Side-chain replacements in a minibinder against a putative pre-16S rRNA nuclease

The target was a bacterial putative pre-16S rRNA nuclease.

Target sequence: MRILGIDFGKKRVGLSLTDEKGMMAFPHGVYENDFTLLKRVVALINEKGVGEIVIGHSLDKAGKPNEIHKRVEEFVTDLTLETGLPIHLEPEQYTTQAALRIQGRNAMTDAAAATLILENFITRHKNN

Starting minibinder sequence: SEEEIRQFIAIFLEIFLNYAKRRLKEDGSEEARKEIIKNFKRFFESMAELLGIKDPELYKELFREAFEEFKKELQ

The predicted pose of the binder on its target:
């Protein structure tokens, strides 16, 4: 089954999907982070046959929870209730995602960040 | 612009290279190398769709450039 990767941002969420075997991450797209987000993500999960979800999160420079972190937790709760699927929170890898942030934030960098989050998850959890 | 497109391709290529290097470290067989080439094509198609690359000639040019850079970096 596919794994869904999400870069959860304030205005937009970046999306990535694996192949059916969960071996490689592909960029998928970007959704607006508005009231339709949950419904659209659930629809995507059903359409693509997603069995596992990875959500990237960031901490502030001091490692403290921030406003976006609370919104991620609420989204995780809602998504769990709707799908019953396992959801993993992945810390962002600083070096590559810092490079993406230097390029500026837009739909393309959000999709790339989601792809990197998912690729890093696969590297750490599927291949030891 | 084409310059911006090439910048994003470079970012996505770095991500694919991480996958390719991980796959080859795990399995250096000819089957794994063929799988990586197939997945490069699929990855490029997904990326090109996101970037809005509709012109077939531009697509071919960008694919060739990315694939040559991929082969160089994988050496």
């Amino acid at each position: 089954m596919r794994i869904l990767g999400i870069d959860f941002g304030k205005k937009r969420v970046g999306l990535s999907l694996t192949d059916e075997k969960g071996m490689m991450a592909f960029p998928h797209g970007v959704y607006e982070n508005d009231f339709t987000l949950l419904k659209r993500v659930v629809a995507l999960i059903n359409e693509k046959g997603v069995g596992e979800i990875v959500i990237g999160h960031s901490l502030d420079k001091a490692g403290k929870p921030n406003e976006i972190h609370k919104r991620v937790e609420e989204f995780v709760t809602d998504l769990t209730l709707e799908t019953g699927l396992p959801i993993h929170l992945e810390p962002e890898q600083y070096t590559t995602q810092a490079a993406l942030r230097i390029q500026g934030r837009n739909a393309m960098t959000d999709a790339a960040a989601a792809t990197l989050i998912l690729e890093n998850f696969i590297t750490r959890h599927k291949n030891n | 612009s084409e310059e911006e497109i090439r910048q994003f391709i470079a970012i996505f290529l770095e991500i694919f290279l991480n996958y390719a290097k991980r796959r080859l470290k795990e399995d250096g067989s000819e089957e794994a190398r063929k799988e990586i080439i197939k997945n490069f094509k699929r990855f490029f198609e997904s990326m090109a769709e996101l970037l809005g690359i509709k012109d077939p000639e531009l697509y071919k040019e960008l694919f060739r450039e990315a694939f040559e850079e991929f082969k160089k970096e994988l050496q």

All structures and effects on binding described here were predicted by computation rather than measured.

The first trial combined Y to E at position 19, S to F at position 46 and L to A at position 50, and the variant ranked far worse than the starting design. Originally, Y19 in the binder's first helix lay against target M24 and made a backbone hydrogen bond to target E119, while S46 and L50 in the second helix covered target P27. The variant could not be placed reliably on the target, and no single replacement could be blamed. The starting design remained the current lead.

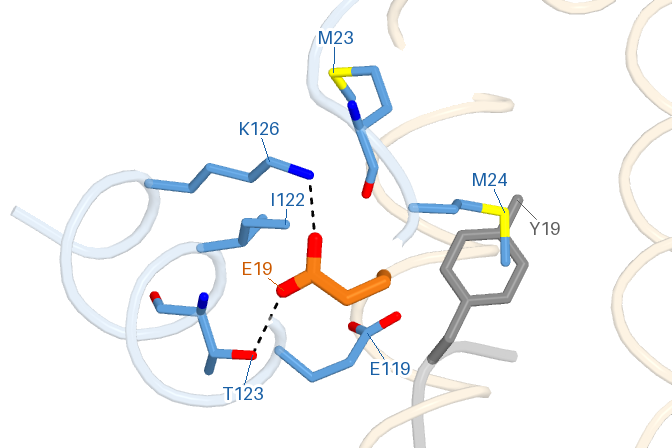
Y to E at position 19, with the old side chain in gray, the new one in orange and target residues including M24 and E119 in blue. Dashes in these pictures mark polar contacts in a single prediction; some don't hold up in repeat predictions, and the text doesn't count them.

Trial 2 replaced Q with K at position 7, R with M at position 22 and S with I at position 46, and it underperformed in silico. Binder R22 had formed a salt bridge with target E119 and hydrogen bonds to target T123 and the M23 backbone, whereas methionine only grazed T123. Position 7 stayed peripheral, and binder I46 added contact with target F26. The lost polar contacts plausibly outweighed the added packing.

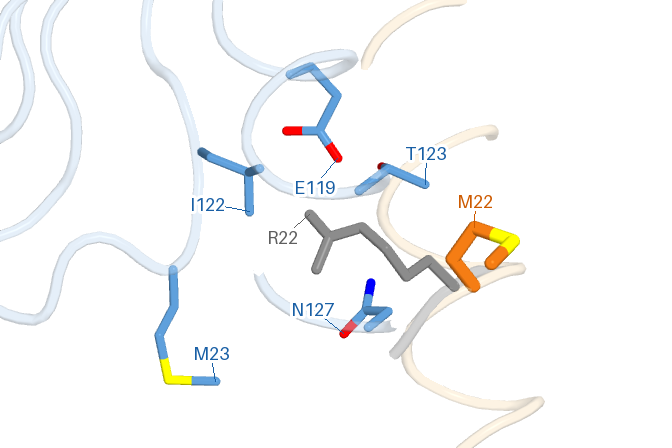
R to M at position 22, near target M23, E119 and T123.

For Y to S at position 19, in trial 3, the predicted effect was negative. Serine hydrogen-bonded to target E119 but no longer rested on target M24, suggesting that a small polar group could not make up for the ring's packing.

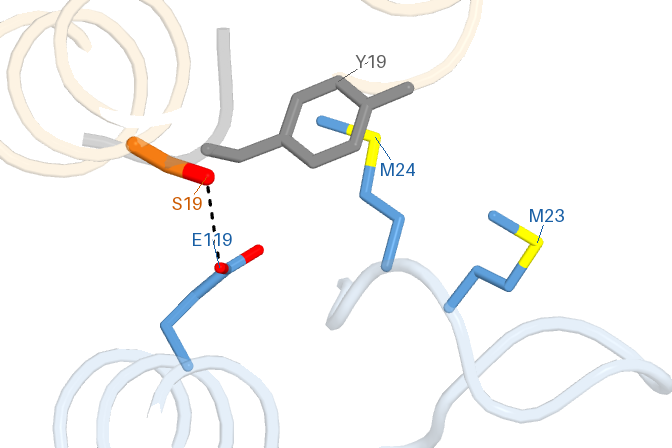
Y to S at position 19, with target M23, M24 and E119.

Trial 4, F to A at position 16, left the ranking essentially unchanged and was not carried forward. This first-helix position lost most of its contact with target M24, and binder Y19 lost its hydrogen bond. New packing of binder Y19 on target M23 and binder R22 on target I122 may have compensated.

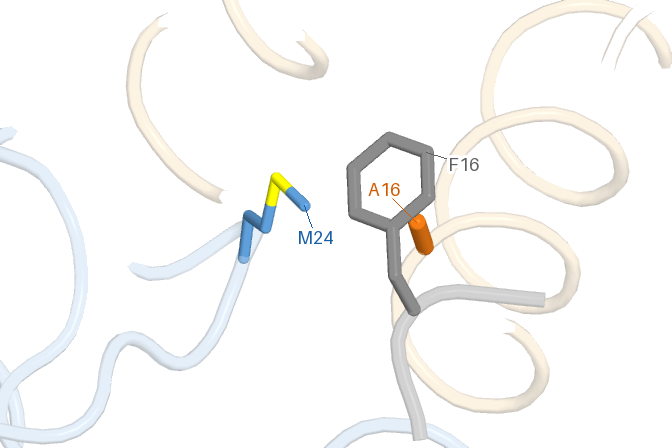
F to A at position 16, beside target M24.

With R to L at position 22, trial 5 was inferior by the score. Leucine still leaned on target T123 but could supply neither the salt bridge nor the hydrogen bonds of arginine, and the bond from binder Y19 to target E119 also disappeared. As with methionine, a nonpolar side chain seemed poorly suited to this site.

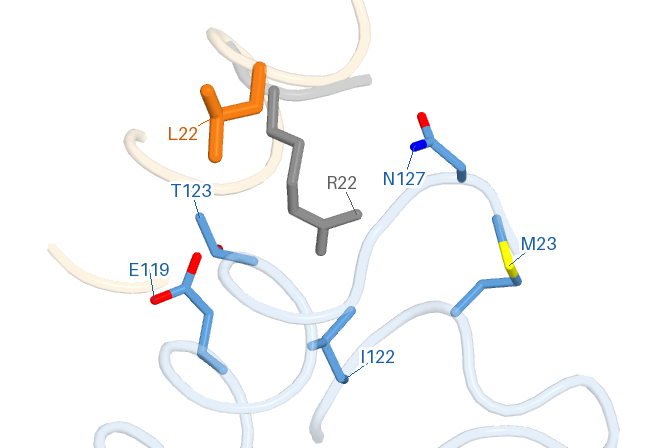
R to L at position 22, with target M23, E119 and T123.

Trial 6 changed S to K at position 46 and ranked about level with the current lead, which was retained. Serine had sat against target P27, while lysine only brushed target F26 and P27. That contact therefore appeared to contribute little.

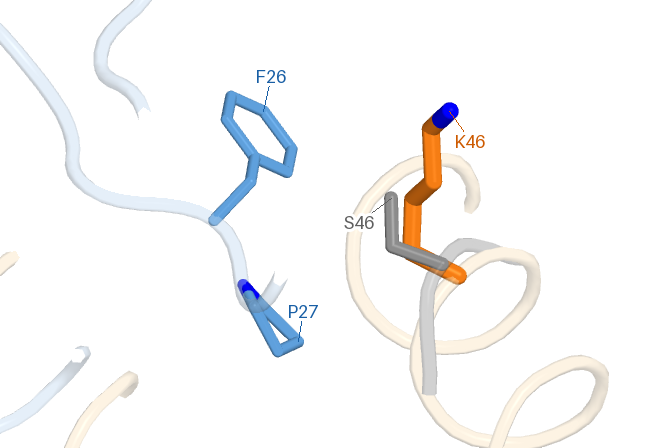
S to K at position 46, next to target F26 and P27.

In trial 7, F to T at position 43 had a strongly negative predicted effect. From the second helix, the phenylalanine had spanned target M24, F26 and P27, and without it no dependable binding arrangement emerged. Threonine was probably too small and polar to cover this hydrophobic patch.

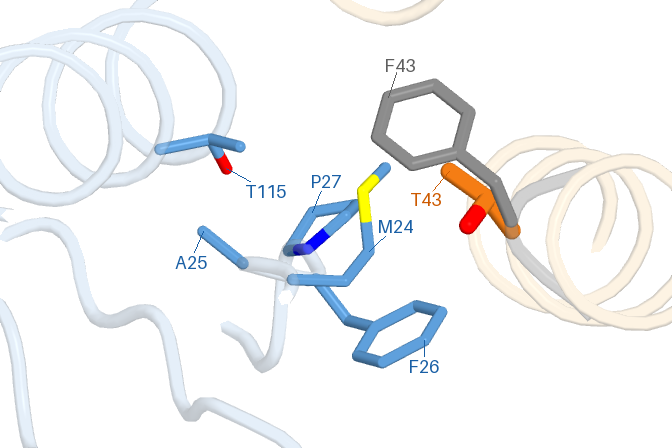
F to T at position 43, with target M24, F26, P27 and T115.

Trial 8, M to Y at position 47, ranked lower. Methionine had scarcely reached target P27, and tyrosine settled against it. However, binder F12 and F43 both lost their packing on that proline, and F12 also left target A112. The added ring seemed to crowd out more useful neighbors.

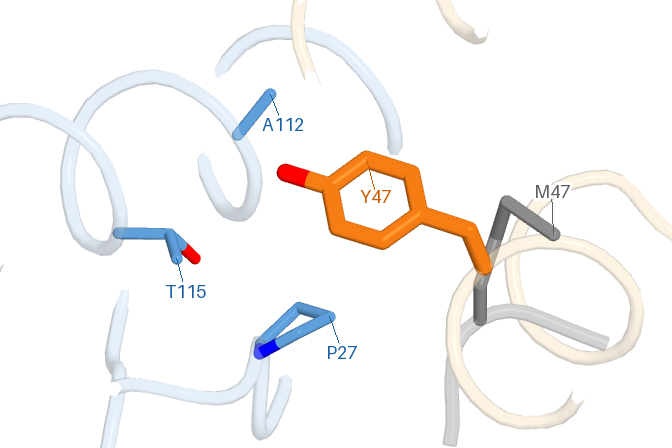
M to Y at position 47, near target P27, A112 and T115.

The replacement in trial 9, Y to R at position 19, underperformed the current lead in silico. Arginine gained a salt bridge with target E119 and a hydrogen bond to the target M23 backbone, but gave up packing on target M24. Binder R22 meanwhile lost its own bond to M23, so the arginines may have competed for the same partners.

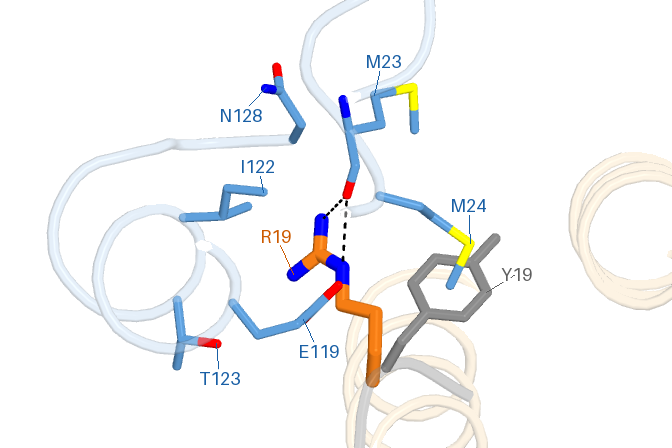
Y to R at position 19, with target M23, M24 and E119.

Changing I to L at position 15 made trial 10 inferior by the score. Both isomers reached from the first helix to target T115 and L116, so the contacts did not explain the difference.

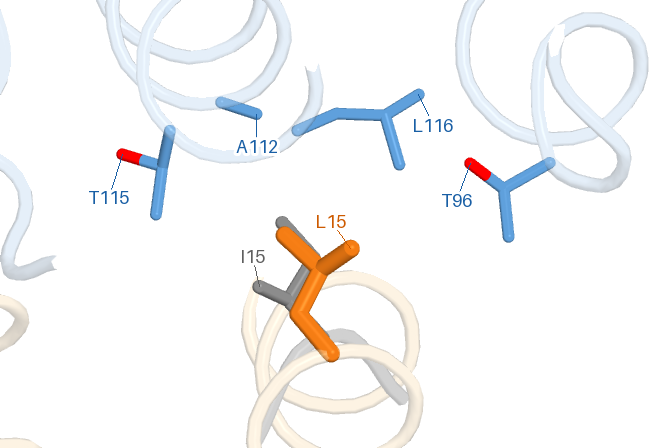
I to L at position 15, facing target A112, T115 and L116.

Trial 11 joined F to Y at position 12, R to Y at position 22 and L to R at position 51, and it ranked far lower. In the current lead, binder F12 lay on target P27 and A112, binder R22 paired with target E119, and binder L51 met target M108. The modelled complex was too uncertain to interpret. Removing the salt bridge and placing a charge beside a methionine were possible causes, but the effects could not be separated.

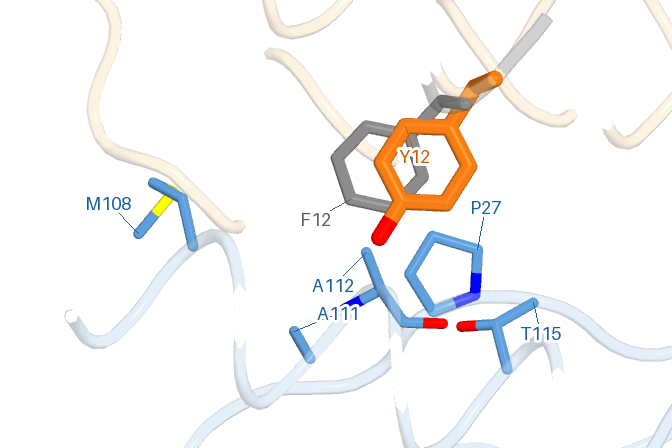
F to Y at position 12, overlaid on the earlier design's pose, with target P27, M108, A111 and A112.

Trial 12, F to T at position 8, outperformed the starting design in silico and became the current lead. The phenylalanine, early in the first helix, had pressed against target M108 and T109, which threonine only skimmed, and binder R22 gained contact with target I122. Less bulk may have let the helix sit more comfortably, although the contacts did not establish this.

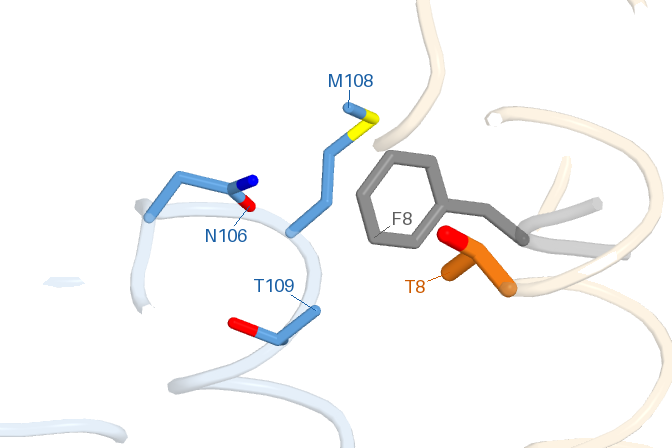
F to T at position 8, near target N106, M108 and T109.

On that background, trial 13 introduced Y to Q at position 19 and ranked worse. Glutamine kept contact with target M24, lay against target A25 and E119, and hydrogen-bonded to the A25 backbone. Binder R23 and N39 also gained packing, but binder I15, R22 and F43 lost contact with target E119, I122 and M24, respectively. Those losses may have outweighed the gains.

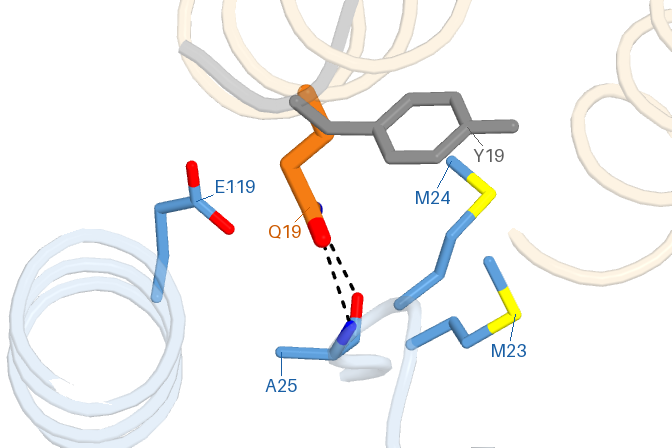
Y to Q at position 19, with target M24, A25 and E119.

Trial 14 combined F to W at position 12, F to I at position 43 and L to Y at position 51, with a large negative predicted effect. The original residues had covered a mostly hydrophobic target surface including F26, P27, M108 and A112, and the variant yielded no trustworthy complex. Extra bulk at positions 12 and 51, or loss of the ring at 43, could each have spoiled the fit.

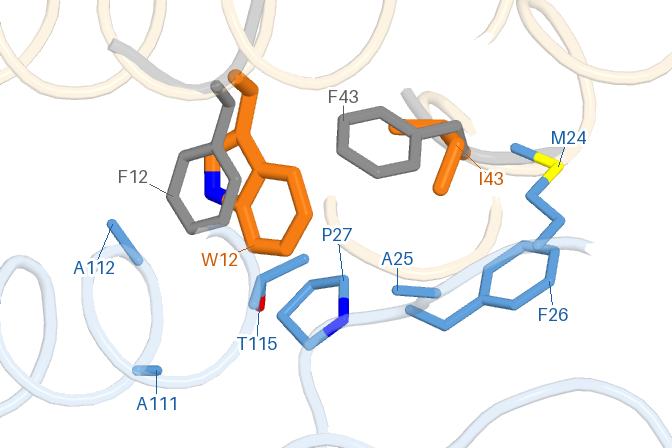
F to W at position 12 and F to I at position 43, overlaid on the earlier design's pose, with target F26, P27, A112 and T115.

Trial 15 brought together F to Y at position 12, Y to Q at position 19 and F to Y at position 43, and it was superior by the score. Binder Y12 preserved the ring's contacts with target P27 and A112, reached target A111, and added hydrogen bonds to the backbone of target M108 and A112. Binder Y43 stayed on target F26, P27 and T115 but left M24, while binder Q19 again bonded to the target A25 backbone. Because Q19 alone had ranked worse, the tyrosines jointly appeared to make the difference, perhaps by adding hydrogen bonding while keeping aromatic packing. All three replacements joined T8 in the current lead.

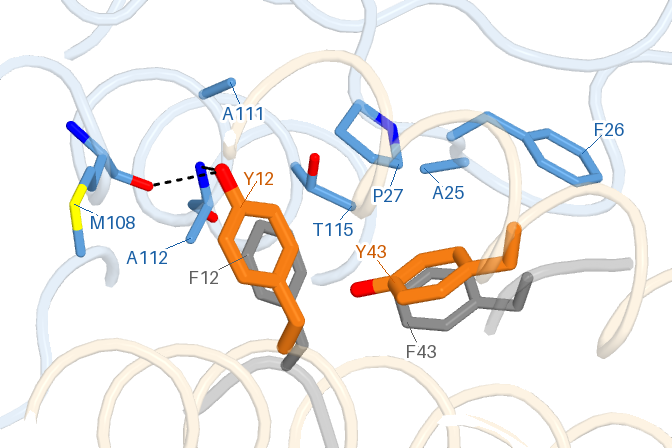
F to Y at positions 12 and 43, with target F26, P27, M108, A112 and T115.

In trial 16, N to K at position 18 ranked higher and was carried forward. Asparagine had hardly reached target E119, whereas lysine extended from the first helix along target L116 and E119, and binder R22 also gained packing on E119. The longer side chain probably helped, and its positive charge may have suited the glutamate, although no salt bridge from the lysine was seen.

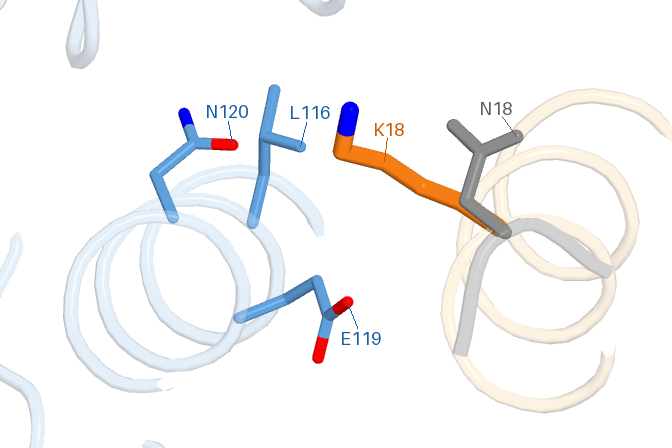
N to K at position 18, beside target L116, E119 and N120.

Trial 17, Q to E at position 19, ranked far worse than the current lead. The position lost its packing on target M24 and A25 and its bond to the A25 backbone, and now held a negative charge close to target E119. Binder I11, I15 and K18 also lost contacts. Since glutamine and glutamate are similar in shape, charge repulsion and loss of the amide were the likely causes.

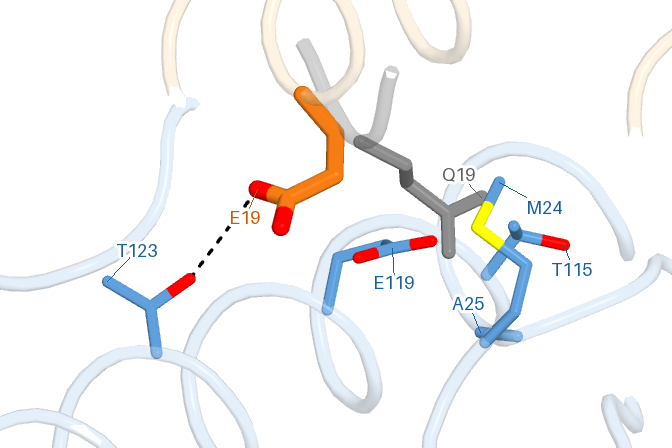
Q to E at position 19, with target M24, A25 and E119.

The best design overall came from trial 16. It carried T8, Y12, K18, Q19 and Y43, ranked far better than the start and had a confidently predicted interface.

Final sequence: SEEEIRQTIAIYLEIFLKQAKRRLKEDGSEEARKEIIKNFKRYFESMAELLGIKDPELYKELFREAFEEFKKELQ

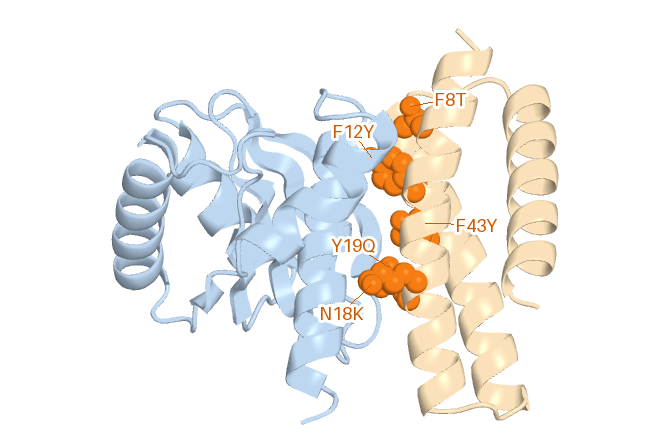
The final complex, with the target in pale blue, the binder in pale orange and side chains that differ from the start as orange spheres.

Overall, the predictions favored aromatic rings at binder positions 12 and 43, covering the target surface around F26, P27 and A112, and isoleucine over leucine at position 15 against target T115 and L116. Near target E119, they favored arginine at position 22 and lysine at position 18. Position 19 did best with a neutral side chain able to pack on target M24 and form a hydrogen bond, either tyrosine or, alongside Y12 and Y43, glutamine. Threonine was preferred to phenylalanine at position 8, while alanine at 16 and lysine at 46 were tolerated. The predictions disfavored a small residue at 43, a nonpolar one at 22, an added ring at 47, and serine or a charge at 19, above all a negative charge facing target E119.